A binder at this site on a LexA family protein from Vagococcus faced a mixed chemical problem. Exposed aspartates and glutamates lay close to leucine and phenylalanine side chains, with lysines nearby, so one small protein had to cover greasy surface while accommodating the charged groups around it.

Target sequence: MNKANSEPTDKMVNVLEVISNFIDDEGYPPSIRDLCDLCFLKSTSAVHQYLDRLESRELIIRIPKVSRGLTITEKGKDILKQKNLASAENTN

Starting design, an 87-residue minibinder: QDPYDLSPLRTRLYNKLYRKYIKDEKLKKEFWEYFYKNGPPESKEPDEPPPNEVIAYFQAKFLLKKGLITEEELKEEEEKEEEKENQ

Predicted complex (target, then binder):
Amino acid sequence: MNKANSEPTDKMVNVLEVISNFIDDEGYPPSIRDLCDLCFLKSTSAVHQYLDRLESRELIIRIPKVSRGLTITEKGKDILKQKNLASAENTN
Amino acid sequence: QDPYDLSPLRTRLYNKLYRKYIKDEKLKKEFWEYFYKNGPPESKEPDEPPPNEVIAYFQAKFLLKKGLITEEELKEEEEKEEEKENQ
Repeated sequence: MNKANSEPTDKMVNVLEVISNFIDDEGYPPSIRDLCDLCFLKSTSAVHQYLDRLESRELIIRIPKVSRGLTITEKGKDILKQKNLASAENTN
Repeated sequence: QDPYDLSPLRTRLYNKLYRKYIKDEKLKKEFWEYFYKNGPPESKEPDEPPPNEVIAYFQAKFLLKKGLITEEELKEEEEKEEEKENQ
């Protein structure tokens, strides 16, 4: 099984959710520093590790050398939709 | 009911309100100190993020404690978001 098809961890999904909500609310992607602050990650190195993991699973696309160059893929949106449907079922 | 068991809607909203009011580095540092003092114990694993709903819960409490938003204003914002989602 290649990495692109493996399940993301709960922590990876948490970071992905923050990225998605930021884009939806602000209309532009978060910076590395934004993610440090919003995810309570102690270093930009930790943020890069999570972004690498998300990218390797094809949940985001990064644009090299572009500040705020993050895009969530359709696969990434599907992962978050599954999470939100599970929460909605418990509420309804 | 578990106070950390926030809906995705409230989690997103509290994060958005935090970003609106907490803009300078001093306030961000104050929130980090508040969270570490009052929140759950740090993870054993380095560089492991807390759950989003836990962060959001304390973001809202911090905004209220600092007087940056009132309980009434917070409820008003929650009602707006619920109307968008639930009709």

All structures and effects described here came from a predictive model, not from measurement, and real binding may differ. Each trial made its changes to the best design so far and was compared with it.

## Trial 1: K16Y + N52L

In the binder's first helix, K16 rested against target D25. In its third helix, N52 hydrogen bonded to target E17 and the backbone of target N14. With K16Y + N52L, predicted affinity was lower. Y16 still touched D25, and L52 lay against target N14, E17 and V18 without either hydrogen bond. Removing polar groups from beside two acidic residues probably hurt, though the cost could not be assigned to either change.

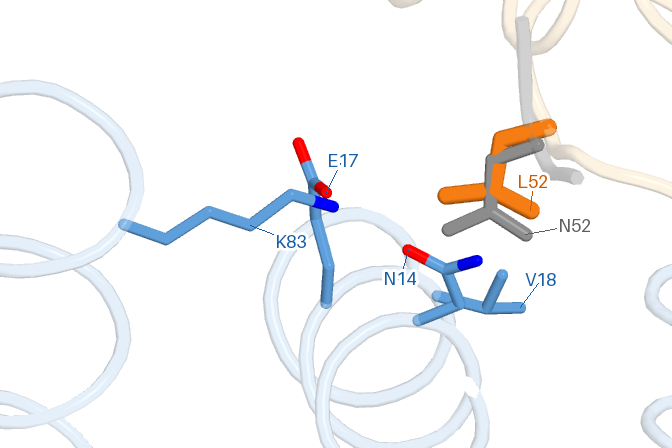
N52L near target N14, E17 and V18, with the old side chain gray, the new one orange and target residues blue. Each close-up shows one of several predicted models, with close polar atoms joined by dashes; the text follows the consensus of the predictions, so the two can differ.

## Trial 2: P49I + N52T

Binder P49, in the loop before the third helix, sat against target K11, L41 and Y50, while N52 bonded to target N14 and E17. The variant was predicted to bind much more weakly. I49 reached target C39 but lost Y50, and T52 kept only the hydrogen bond to E17. Losing proline's rigid ring may have loosened the loop, compounding the missing bond to N14.

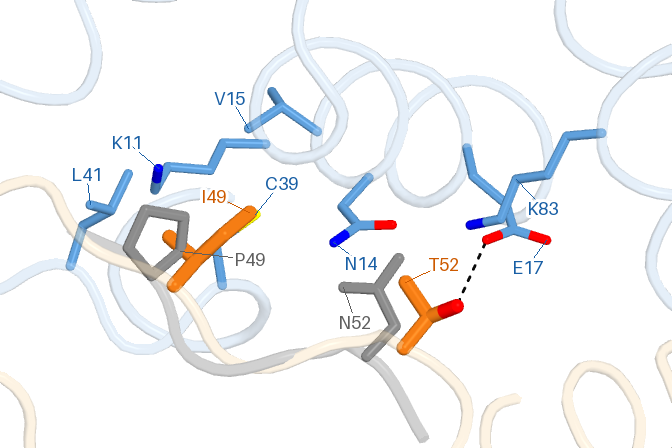
P49I + N52T with target K11, N14, E17, C39 and L41.

## Trial 3: F35L + P50F

Binder F35, in the second helix, and P50, in the loop, both leaned on target F40. Replacing them reduced predicted binding. L35 stayed on F40, but F50 left it and only grazed target N14 and C39. The binder's K16 and Y18 also lost their contacts, suggesting that a poorer fit around F40 shifted the interface.

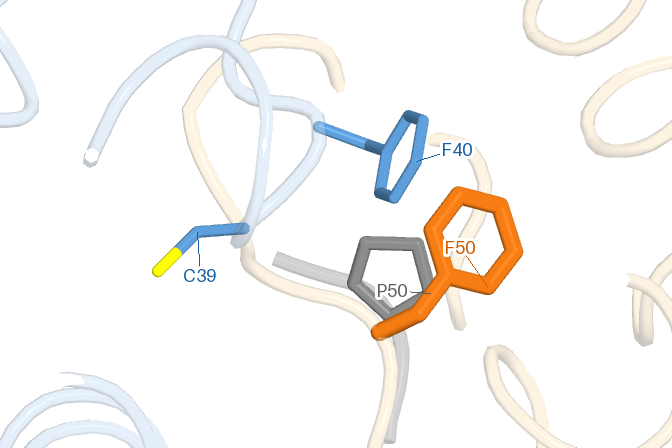
P50F beside target C39 and F40.

## Trial 4: F31Y + F35W

Both of these phenylalanines in the binder's second helix contacted target F40. The pair of changes was predicted to be tolerated, with about the same affinity, and was not kept. Y31 and W35 both remained on F40, which apparently had room for larger rings. Binder N52 lost its hydrogen bonds, perhaps offset by new ones from binder N15 to target N21 and from binder D47 to the backbone of target K42.

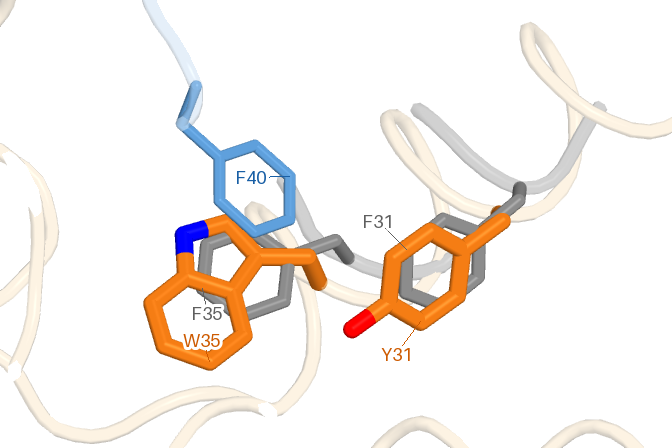
F31Y + F35W around target F40.

## Trial 5: D47P + P50M

In the binder's loop, D47 touched target A46 and P50 touched target F40. D47P + P50M was predicted to be damaging. P47 lay against target L41 and K42, while M50 gave up F40 and made a backbone hydrogen bond to target N14. Binder N52 lost its bonds to target N14 and E17. Moving a proline probably reshaped the loop, and as in trial 3, the replacement at position 50 did not cover F40.

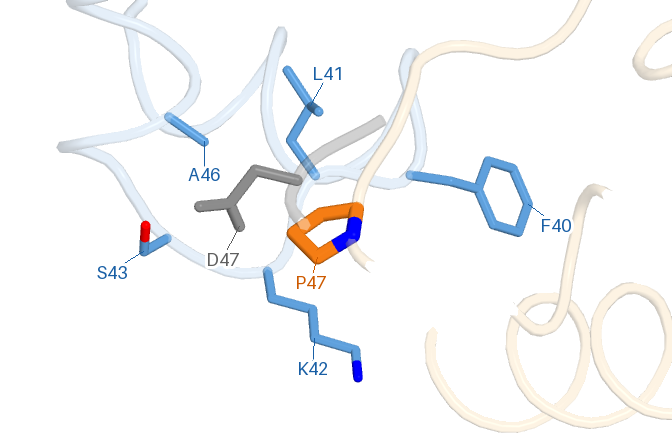
D47P near target L41, K42 and A46.

## Trial 6: N52L + I55W

In the binder's third helix, N52 bonded to target N14 and E17, and I55 nestled against target C39 and F40. Predicted affinity was lower for this pair. W55 contacted target L38 and F40 and hydrogen bonded to the L38 backbone, while binder F31 came off F40. L52 again made no hydrogen bonds. Since N52L also appeared in trial 1, it was a plausible culprit, and the effect of tryptophan itself remained unknown.

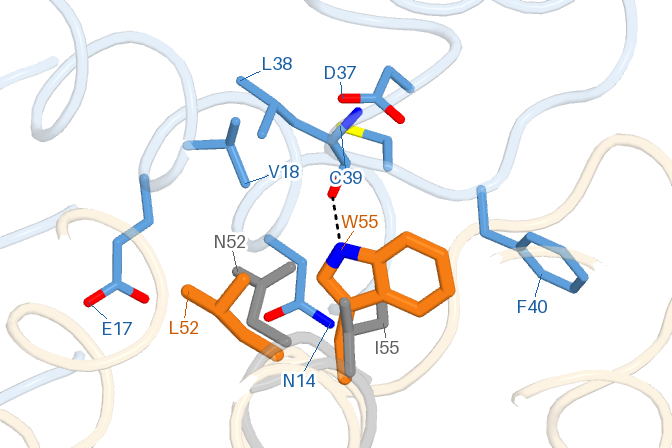
N52L + I55W with target N14, E17, V18, L38 and F40.

## Trial 7: E42S + I55Y

Binder E42, in the loop, formed a salt bridge with target K42, and I55 touched target C39 and F40. The variant was predicted to bind more tightly and became the best design so far. S42 had no lasting target contact, and binder F31 left F40. Y55 lay against target L38 and F40 and hydrogen bonded to the backbone of target D37. Tyrosine can cover nonpolar surface while its hydroxyl reaches a backbone group, making it the likelier source of the gain, though it was not tested alone.

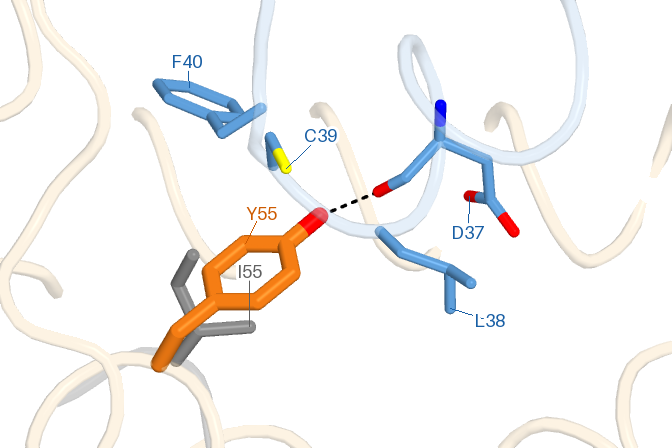
I55Y beside target D37, L38, C39 and F40.

## Trial 8: R12Y + K28L

Binder R12, in the first helix, touched target N21 and formed a salt bridge with target D25. K28, in the second helix, rested on target D37. Predicted binding was greatly reduced, and the model could no longer place the binder reliably. Both changes removed a positive charge facing an aspartate, which probably weakened attraction to this acidic surface.

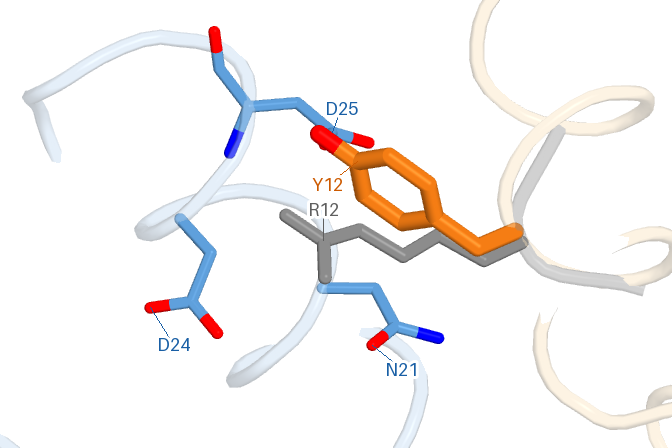
R12Y near target N21, D24 and D25, with the variant laid onto the earlier design's pose.

## Trial 9: W32H

W32, in the binder's second helix, lay against target F40 and K42. With W32H alone, predicted binding was improved, and the change was carried forward. H32 kept contact with F40 and hydrogen bonded to both the side chain and the backbone of target D37. The smaller ring, with its two nitrogens, seemed better suited to this boundary between an acidic residue and a greasy one.

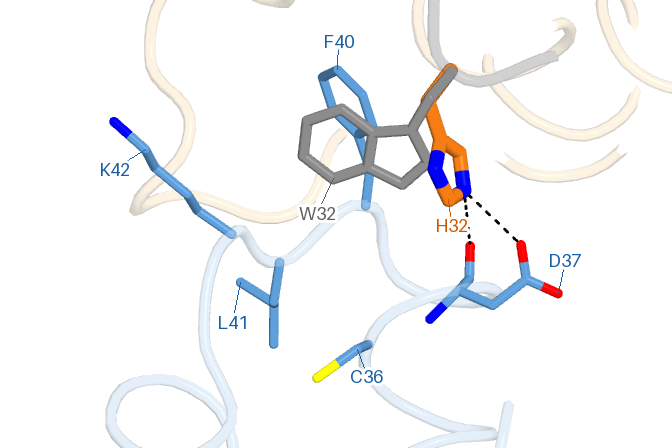
W32H with target D37, F40 and K42.

## Trial 10: K16M + Y36R

Binder K16 rested on target D25, while Y36, in the second helix, only brushed target F40. This variant was predicted to bind more weakly. M16 and R36 made much the same contacts as their predecessors, so local packing did not explain the result. Possible causes were the lost positive charge near D25 and, farther away, the loss of binder N52's hydrogen bonds.

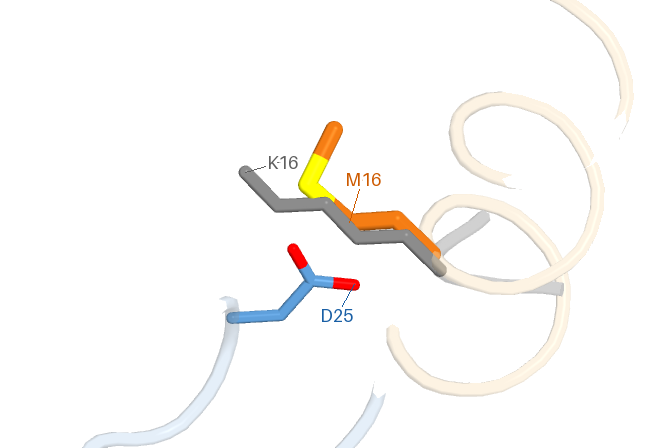
K16M beside target D25.

## Trial 11: D5V + Q59L

Binder D5, ahead of the first helix, had no consistent target contact, and Q59, in the third helix, just reached target L38. The changes were predicted to be severely damaging, leaving no dependable binding arrangement. The sparse original contacts did not account for so large an effect. These polar residues may have mattered to the binder's own structure.

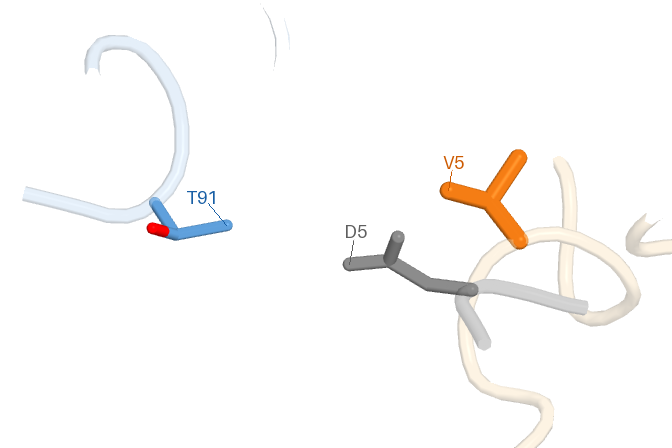
D5V near target T91.

## Trial 12: R19E + E48D

Binder R19, in the first helix, lay across target F22 and L38 and formed salt bridges with target D25 and E26. E48, in the loop, lightly touched target K11, L41 and Y50. Predicted affinity was much lower, and the binder's position became uncertain. R19E would put a negative charge beside two carboxylates, a likelier cause than shortening E48, although the changes were not separated.

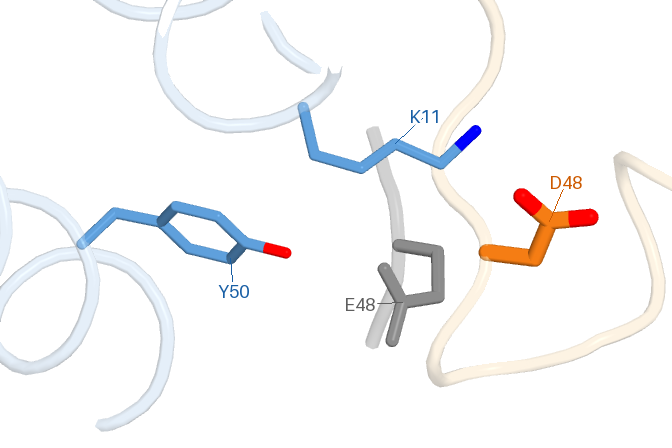
E48D near target K11 and Y50, with the variant superimposed on the earlier design's pose.

## Trial 13: N52A

Binder N52 touched target N14 and hydrogen bonded to its backbone and to target E17. Trimming it to alanine reduced predicted binding. A52 made only glancing contact with N14 and neither hydrogen bond. This single change showed that the asparagine contributed in the model, probably through its amide, in keeping with the earlier leucine and threonine variants.

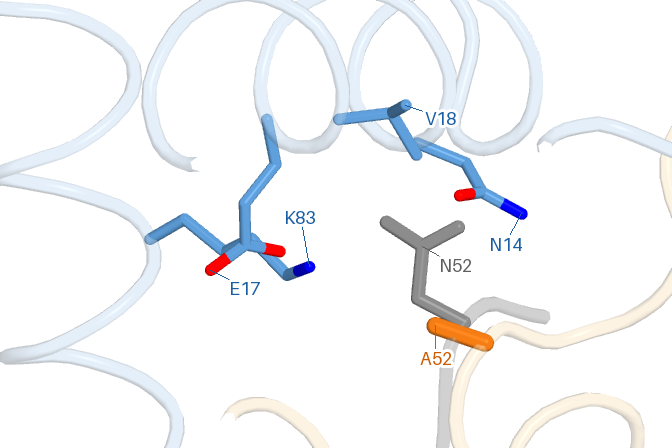
N52A with target N14, E17 and V18.

## Trial 14: L6W + R19I

Binder L6, before the first helix, made no persistent target contact. R19 touched target F22 and L38 and paired with target D25 and E26. The variant was predicted to bind more weakly. W6 found no partner either, while I19 preserved the nonpolar contacts but lost both salt bridges. Together with trial 12, this suggested that position 19 needed positive charge as well as packing.

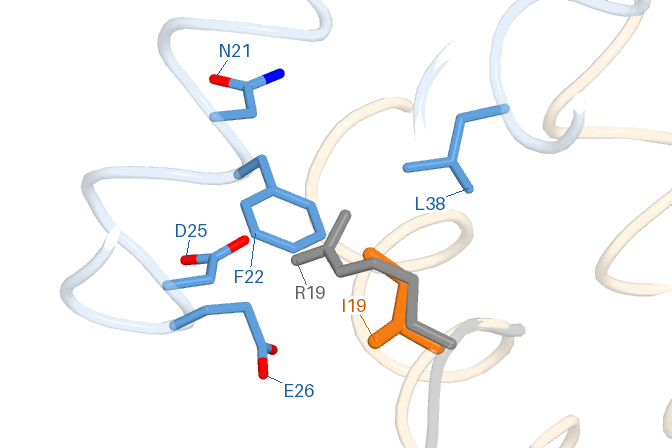
R19I among target F22, D25, E26 and L38.

## Trial 15: Y18M

Y18, in the binder's first helix, rested on target D37 and L38 and hydrogen bonded to D37. Y18M sharply lowered predicted affinity. M18 held no stable contact with the target, binder H32 lost its bond to the D37 side chain, and binder N52 came away from target N14. The tyrosine's rigid ring and hydroxyl probably helped position the wider interface in a way that flexible methionine could not.

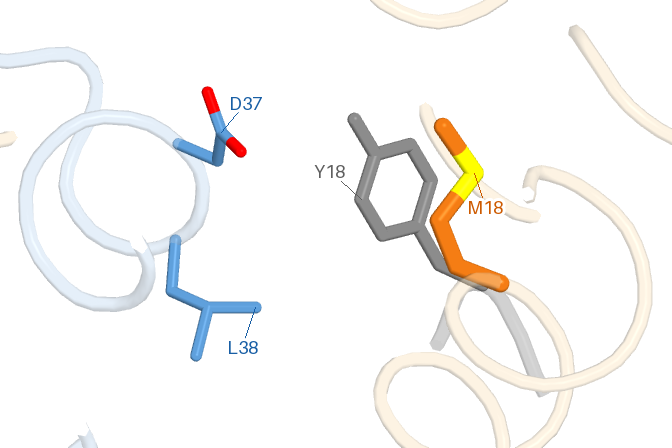
Y18M beside target D37 and L38.

## Trial 16: R12K + N15F

In the binder's first helix, R12 touched target N21 and paired with target D25, while N15 scarcely reached target L38. R12K + N15F was predicted to be advantageous and became the best design so far. K12 stayed on N21 and formed salt bridges with both target D24 and D25. F15 settled against target V18 and L38. An extra charge pair and better coverage of nonpolar surface could each have contributed.

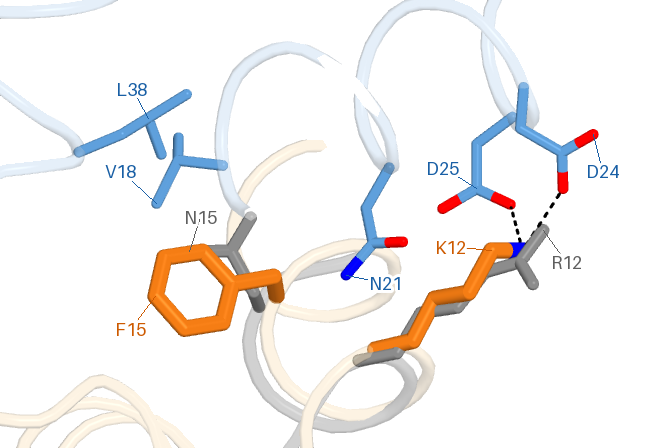
R12K + N15F with target V18, N21, D24, D25 and L38.

## Trial 17: K16D + E48I

Binder K16 lay against target D25, and E48 now formed a salt bridge with target K11. Predicted binding was greatly reduced, with no trustworthy placement of the binder. D16 would be expected to repel D25, and I48 could not pair with K11, so either change or both might have been responsible.

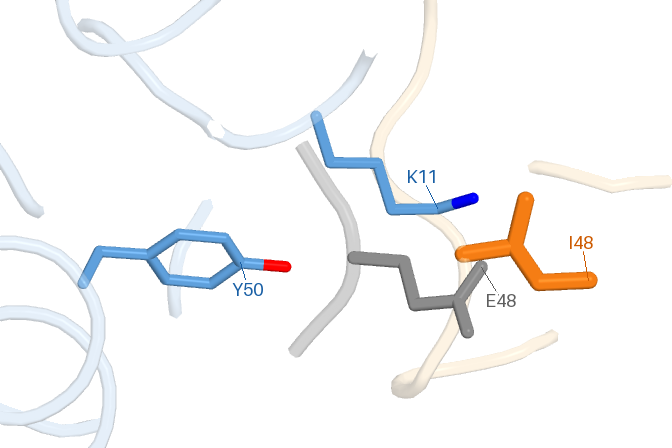
E48I near target K11 and Y50, with the variant overlaid on the earlier design's pose.

## Trial 18: F15Y + N52Y

Binder F15 contacted target V18 and L38, and N52 bonded to target N14 and E17. The double tyrosine variant was predicted to bind far more weakly. Y15 kept the same neighbours, but Y52 left N14 to lie against target E17, V18 and N21, hydrogen bonding to N21. Binder K12 also lost its packing against target D24. The bulky ring at position 52 probably disturbed the fit, though a hydroxyl in the greasy patch at position 15 may also have been costly.

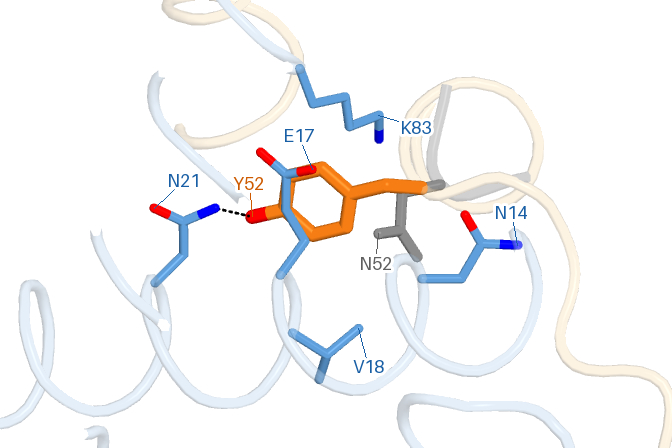
N52Y with target N14, E17, V18 and N21.

## The best design and what the target wants

The best design came from trial 16 and carried R12K + N15F + W32H + E42S + I55Y. It was predicted to bind much more tightly than the starting design, and its interface was modelled with confidence.

Final sequence: QDPYDLSPLRTKLYFKLYRKYIKDEKLKKEFHEYFYKNGPPSSKEPDEPPPNEVYAYFQAKFLLKKGLITEEELKEEEEKEEEKENQ

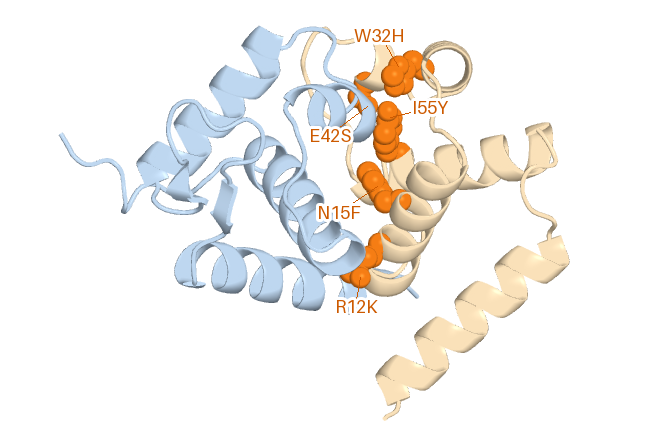
The whole final complex, with the target pale blue, the binder pale orange and side chains that differ from the start as orange spheres.

The predictions favored positive charge along the binder's first helix, with K12, K16 and R19 facing the acidic patch of target D24, D25 and E26. Around target D37, they favored rings able to hydrogen bond: Y18 and H32, each supported by a single change, and Y55. Nonpolar coverage came from binder F15 on target V18 and L38, and from F35, P50 and Y55 on target F40, where larger aromatics at binder positions 31 and 35 were tolerated.

At the other end of the site, the predictions favored the small amide of binder N52 against target N14 and E17, an acidic residue at position 48 near target K11, and the loop prolines P49 and P50. They argued against neutralizing or reversing the charges that faced the acidic patch, replacing Y18 or N52 with nonpolar side chains, and making D5 and Q59 greasy together despite their slight contact with the target. Most of these preferences came from paired changes, so the evidence was firmest at binder positions 18, 32 and 52.